Interviewer: The target is a NUDIX domain-containing protein. The site spans a charged helix, a neighbouring hydrophobic patch, and several strands and loops.

Target: MQSLRQAVSVIVHDEKIGGIATIHYAAASWSEGPAWTIPGGKVEEGERLDEAAARELFEETGLVVVAEDLRLVHTIQVREGWDGLGPFLLSVFATTSWTGTLTNTEPDKHLAVVWSDAAALPRPMFPTSHQALASYLNGGRGFSTHGWDADVDPRALVGA

Starting minibinder: MDRLIRELRELLRELARANRNNPKNPAAYAALMMAFKALRFARRLNKRRKRSRRDRDRDRDDDDFDDYFGFFNRRRR

Folding the sequences together gives this model.
């Protein structure tokens, strides 16, 4: 039986400064260059989606949230990732509450971890992070797809 | 190590419940943070142990990658 592959990400929104917690991901050997994203990662065995989101947020930024305070704000059905991998479901959570100070906790993987201006998101950005942020910030329908459009390169970064 | 990680997840569930029941208690948040730190440490040790036994010559990060969003790269088996 094939398990559903799932990932999560988290929009941490500081409404007082108009900031989104973002990560400048360094290139891995297969990603072809650095790009901006939001905290996230794979859901592991024995882990709820909101727990995975809280864990990834802490591991990558040092910010602490209670998993049940995260609100699901967007889902992306990924048919094909940027390396020909797929499919999986990406669940995007958001919060305006946390404890701790935004910190680059994985400097080998991340060039920077910063508050980015929600009105001028950094570039280039991974397309799934951009889809979720655009929907969250502009009142979108809370759902999108990736890798389903034959005319769009699924690996194209936004603003590259 | 898998048992420790499961136990730490169960502790996180308990601490999350305590934080919801007592949302203004600074000690409850401090305990939650410490449990996240313990889980992070345990997961890092577990990854080092597995890597040193199998795939020493491959310098993959997580996962084979636990790369965000782009995300489920092909894995070596």
């Amino acid at each position: 039986m094939q398990s559903l592959r799932q990932a999560v990400s988290v929009i941490v929104h500081d409404e007082k400064i108009g900031g989104i917690a973002t990560i400048h991901y360094a290139a891995a050997s297969w990603s072809e260059g650095p790009a901006w994203t939001i905290p996230g990662g794979k859901v592991e065995e024995g882990e709820r989606l909101d727990e995975a989101a809280a864990r990834e947020l802490f591991e990558e930024t040092g910010l602490v949230v209670v998993a049940e305070d995260l609100r699901l704000v967007h889902t992306i059905q990924v048919r094909e990732g940027w390396d020909g991998l797929g499919p999986f479901l990406l669940s995007v959570f958001a919060t305006t509450s946390w404890t701790g100070t935004l910190t680059n906790t994985e400097p080998d993987k991340h060039l920077a971890v910063v508050w980015s201006d929600a009105a001028a998101l950094p570039r280039p950005m991974f397309p799934t992070s951009h889809q979720a942020l655009a929907s969250y910030l502009n009142g979108g329908r809370g759902f999108s797809t990736h890798g389903w459009d034959a005319d769009v390169d699924p690996r194209a970064l936004v603003g590259a | 190590m898998d048992r420790l990680i499961r136990e730490l997840r169960e502790l996180l569930r308990e601490l999350a419940r305590a934080n919801r029941n007592n949302p203004k208690n600074p000690a409850a948040y401090a305990a939650l943070m410490m449990a996240f730190k313990a889980l992070r440490f345990a997961r890092r040790l577990n990854k080092r142990r597995k890597r040193s036994r199998r795939d020493r010559d491959r310098d993959r990060d997580d996962d084979d990658f636990d790369d965000y969003f782009g995300f489920f790269n092909r894995r070596r088996r």

How does the binder sit?

Designer: Two helices lie against the target's helix and patch, while a tail reaches the strands. All structures and binding changes here are computed, not measured. Each mutant is compared with the template, the best design so far.

Interviewer: What do N46R and Y68Q do?

Designer: Computed binding goes up. In the binder's second helix, Asn46 has no steady partner, whereas Arg46 forms a salt bridge with target Glu44. In the tail, Tyr68 rests against target Tyr25, Thr37 and Gly40; Gln68 trades Gly40 for Phe126 and hydrogen-bonds to Thr37 and the Ile38 backbone. Either mutation could be responsible, and both carry forward.

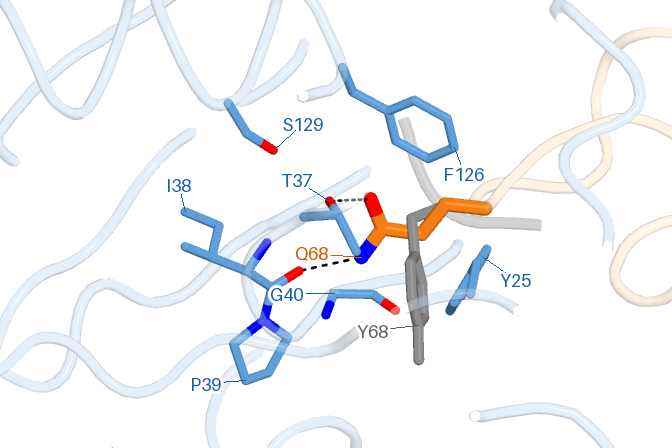
Y68Q, with the old side chain gray, the new one orange, and target residues including Tyr25, Thr37 and Ile38 blue. In every panel, a dashed line is a polar contact in that particular model; some don't hold up in repeat predictions, and the text doesn't count them.

Interviewer: And F36Y, in the second helix?

Designer: It scores far below the template. Binder Phe36 lies against target Ala54, Arg55, Phe58 and Val64. Tyrosine adds a hydrogen bond to the target's Val65 backbone but loses Arg55, and the tail sheds some packing. The new bond apparently cannot compensate.

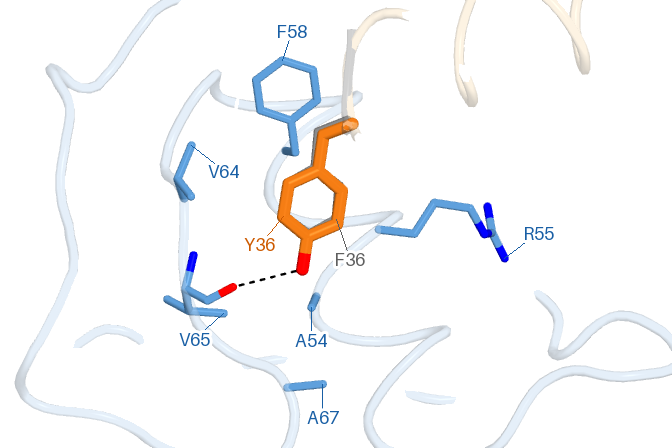
F36Y among target Ala54, Arg55, Phe58, Val64 and Val65.

Interviewer: What about R13D, R43K and D67S?

Designer: Predicted affinity is much lower, and the mutant cannot be placed reliably. In the template, Arg13 pairs with target Glu51, and Arg43 with target Glu44 and Glu59, while Asp67 only grazes the surface. Reversing one charge and shortening another's reach plausibly disrupts these pairs, though the effects cannot be separated.

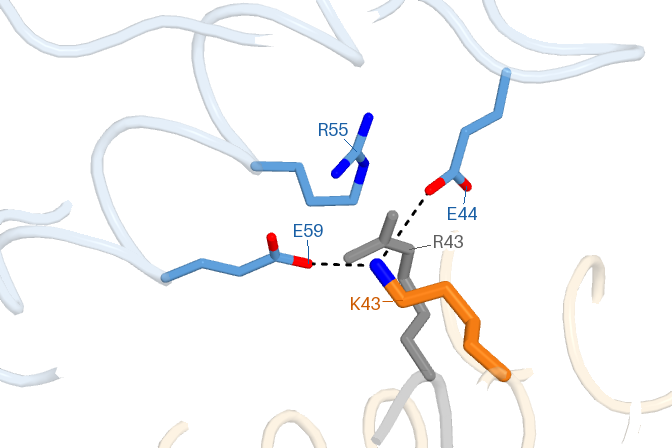
R43K beside target Glu44, Arg55 and Glu59.

Interviewer: How do L39D, Q68Y and N73Q fare?

Designer: The modelled interface deteriorates sharply. Binder Leu39 leans on target Arg55, which aspartate hardly reaches. The pose shifts, and Tyr68 gives up glutamine's hydrogen bonds to lie against target Trp30, Trp82, Leu85 and Phe88. Binder position 73 loses an already faint contact.

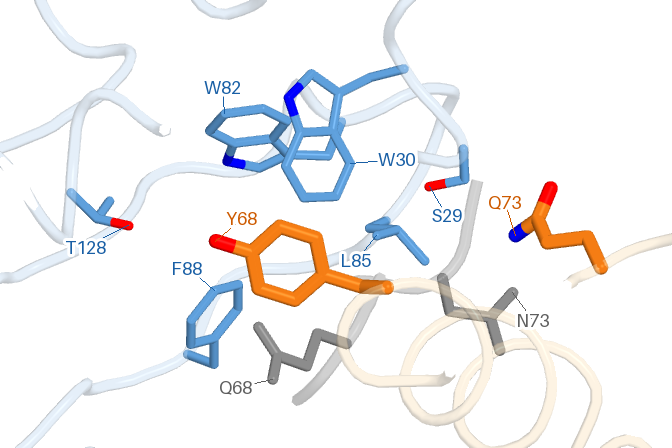
Q68Y and N73Q near target Trp30, Trp82, Leu85 and Phe88, with the old binder overlaid on the new pose.

Interviewer: And R40Y alone?

Designer: This is a far poorer predicted binder, with no dependable placement. Binder Arg40, in the second helix, lies along target Phe58 and Glu59. A flexible, positive side chain probably suits that partly acidic surface better than a rigid ring.

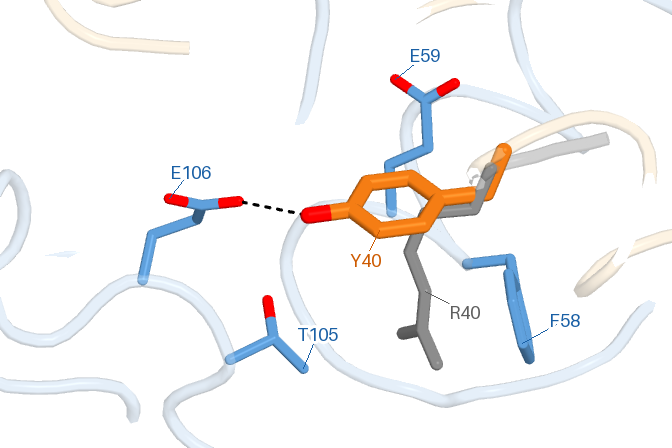
R40Y near target Phe58, Glu59 and Glu106.

Interviewer: What happens with L32V, F65E and D67G?

Designer: Predicted affinity is higher. Binder Val32 keeps leucine's contact with target Val64, and position 65 has no steady partner either way. Gly67 turns aspartate's glancing contact into a backbone hydrogen bond with target Tyr25, perhaps through added flexibility. The pose shifts, bringing binder Ala16 and Arg17 onto target Val66. All three mutations join the template, with credit undivided.

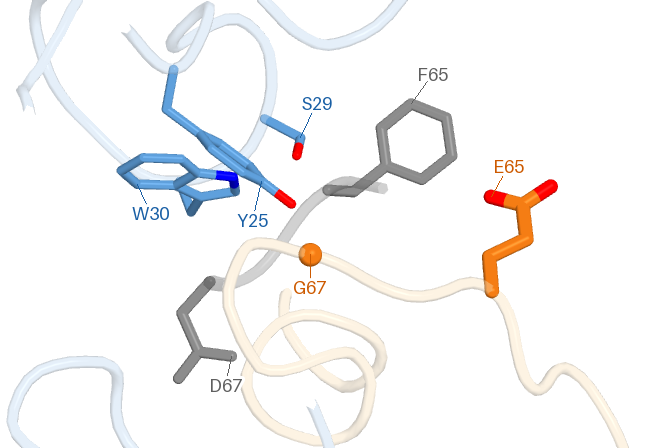
D67G and F65E with target Tyr25, Ser29 and Trp30.

Interviewer: And R75Y with R76K?

Designer: Computed binding is essentially unchanged, so the template stays. These arginines near the tail's tip only brush target Asp83, and their replacements make no lasting contact.

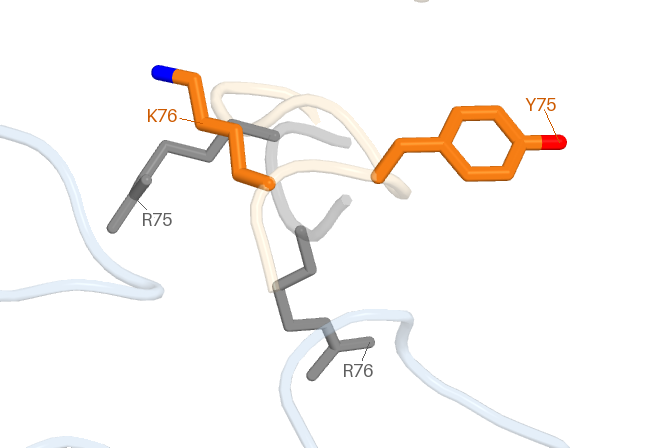
R75Y and R76K, with the old binder overlaid on the new pose and no target residue near enough to draw.

Interviewer: What about K47H and N73E?

Designer: The mutant scores well below the template. Binder His47 gains a contact with target Glu45, but binder Lys50 loses its salt bridge to that residue. In the tail, Glu73 hydrogen-bonds to target Tyr25, replacing asparagine's packing against Trp30. The lost charge pair may outweigh the gains.

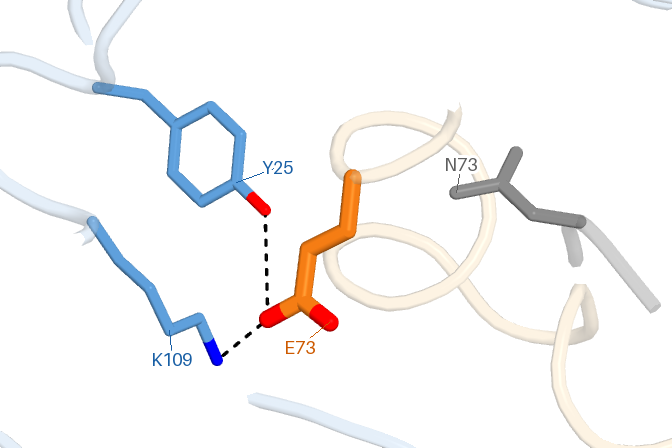
N73E near target Tyr25 and Lys109, with the old binder overlaid on the new pose.

Interviewer: How does Q68M do?

Designer: It scores about level and is not kept. Binder Gln68 hydrogen-bonds to target Tyr25, Thr37 and Ile38. In a shifted pose, methionine instead sits against target Ala7 and Gly40, bonding backbone to backbone with the latter. One arrangement seems to substitute for the other.

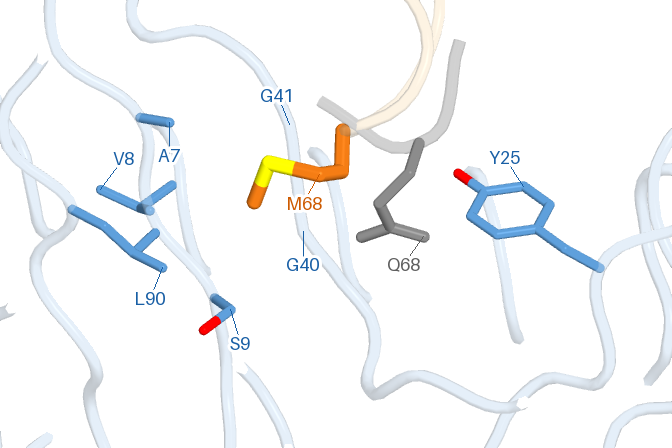
Q68M with target Ala7, Tyr25 and Gly40.

Interviewer: And R9V, Q68F and R76Q?

Designer: Computed binding goes down steeply, leaving no trustworthy pose. In the binder's first helix, Arg9 hydrogen-bonds to the backbone of target Glu45 and Gly46. Valine's side chain cannot do that, nor can phenylalanine's replace the bonds of binder Gln68. Those losses probably matter more than the marginal Arg76.

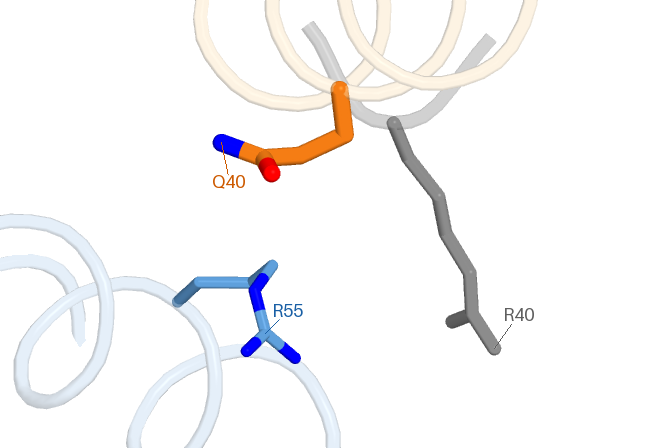
R40Q beside target Arg55, with the old binder overlaid on the new pose.

Interviewer: Before that mutant in the sequence comes R40Q with R76A, on the same template. How does it fare?

Designer: Predicted affinity is far lower. Binder Arg40 now pairs with target Glu106, whereas glutamine merely skims Arg55. The pose shifts, and binder Arg43 loses its bridges to target Glu44 and Glu59. Ala76 gives up only a faint touch on target Asp83, so position 40 is the likelier cause. Neither this mutant nor the one with R9V, Q68F and R76Q is kept.

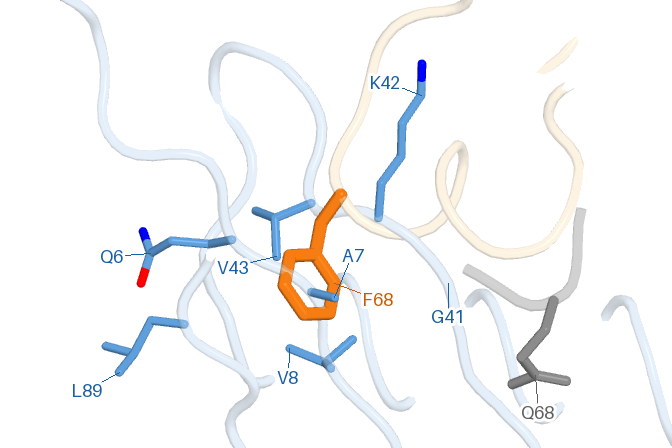
Q68F near target Ala7, Gly41 and Lys42, with the mutant overlaid on the earlier pose.

Interviewer: What does F36Y do on the current template?

Designer: The modelled interface improves, and the mutation is kept. Both rings rest against target Arg55 and Phe58, and binder Asp63 gains a salt bridge to target Lys42. Unlike before, tyrosine retains Arg55, so the altered pose may accommodate it, but its own contacts do not explain the gain.

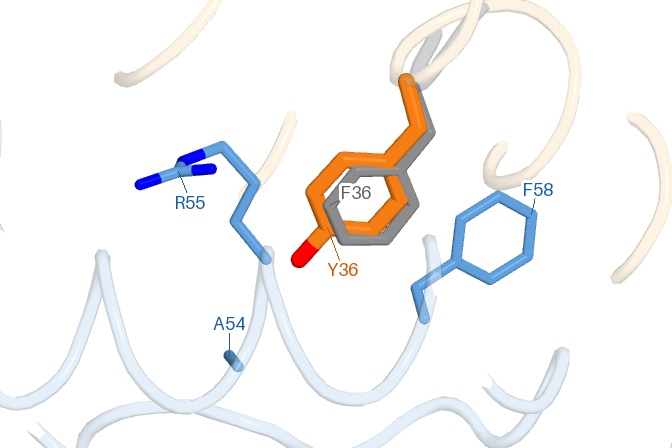
F36Y with target Ala54, Arg55 and Phe58.

Interviewer: And A38L, K47R and R48K?

Designer: Predicted affinity holds about steady, and the template stands. Binder Arg47 gains a salt bridge to target Glu44, while positions 38 and 48 remain without steady partners. An extra charge pair need not bring a net benefit.

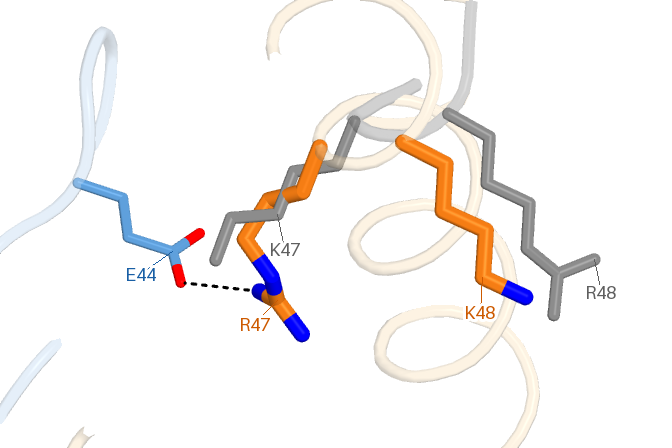
K47R and R48K with target Glu44.

Interviewer: What about L39D with R48K?

Designer: That makes a much poorer predicted binder, whose position is uncertain. Binder Leu39 only grazes target Arg55, and Arg48 makes no steady contact, so contacts explain little. Since R48K also appears in a neutral mutant, suspicion falls on aspartate, which may destabilize the helix.

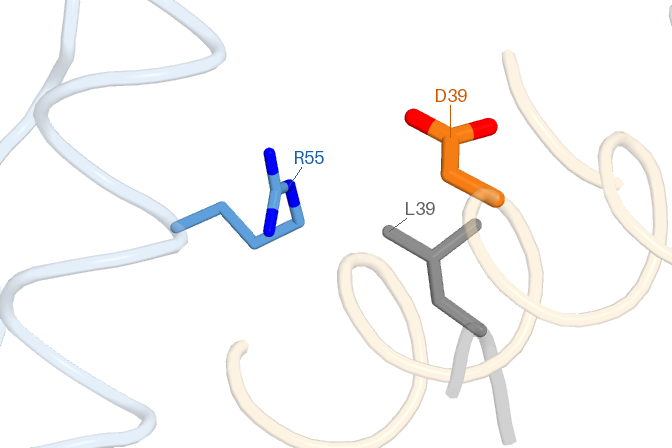
L39D beside target Arg55.

Interviewer: How about L12I, N19L and R48K?

Designer: Computed binding hardly moves, and none is adopted. In the first helix, Leu19 exchanges asparagine's hydrogen bond to target Thr99 for added packing against Val64, seemingly an even trade. Binder positions 12 and 48 stay off the interface.

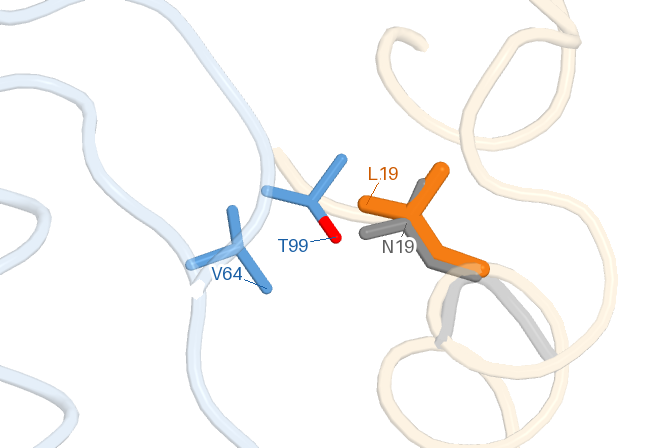
N19L with target Val64 and Thr99.

Interviewer: And A27K?

Designer: It scores on a par with the template and is left out. Neither side chain at this second-helix position steadily touches the target. Elsewhere, binder Phe71 gains target Leu85, while binder Asp63 loses target Lys42.

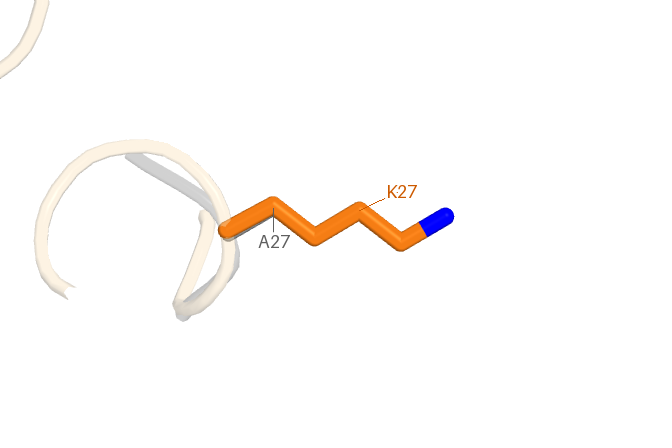
A27K, with no target residue near enough to draw.

Interviewer: Which design comes out best?

Designer: The one carrying L32V, F36Y, N46R, F65E, D67G and Y68Q. It is a far better predicted binder than the start, with a confidently modelled interface.

Final design: MDRLIRELRELLRELARANRNNPKNPAAYAAVMMAYKALRFARRLRKRRKRSRRDRDRDRDDDDEDGQFGFFNRRRR

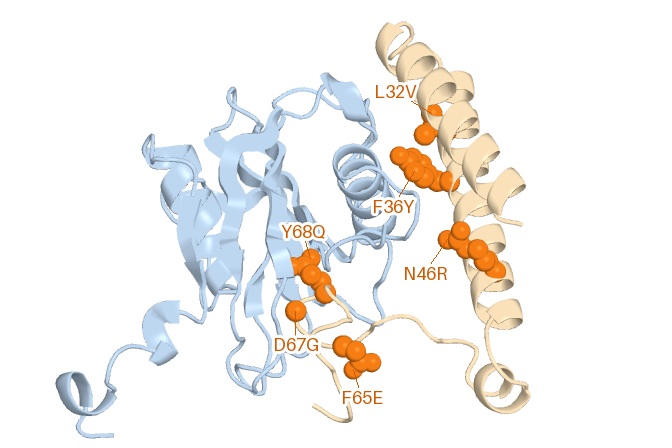
The final complex, with the target pale blue, the binder pale orange and mutated side chains as orange spheres.

Interviewer: So what does this target want?

Designer: The predictions favor long, positive side chains on the binder's helices: Arg13 for target Glu51, Arg40 for Glu106, Arg43 for Glu44 and Glu59, and Lys50 for Glu45, plus Arg9 for the Gly46 backbone. They favor binder Val32, Met33 and a ring at 36 over target Val64 and Phe58, with tyrosine's value depending on context. In the tail, they favor Gln68, or methionine, while Phe69 and Phe71 cover target Ala7 and Phe88. They disfavor replacing Arg40, and combinations that remove other interface arginines or put aspartate at 39 or a ring at 68.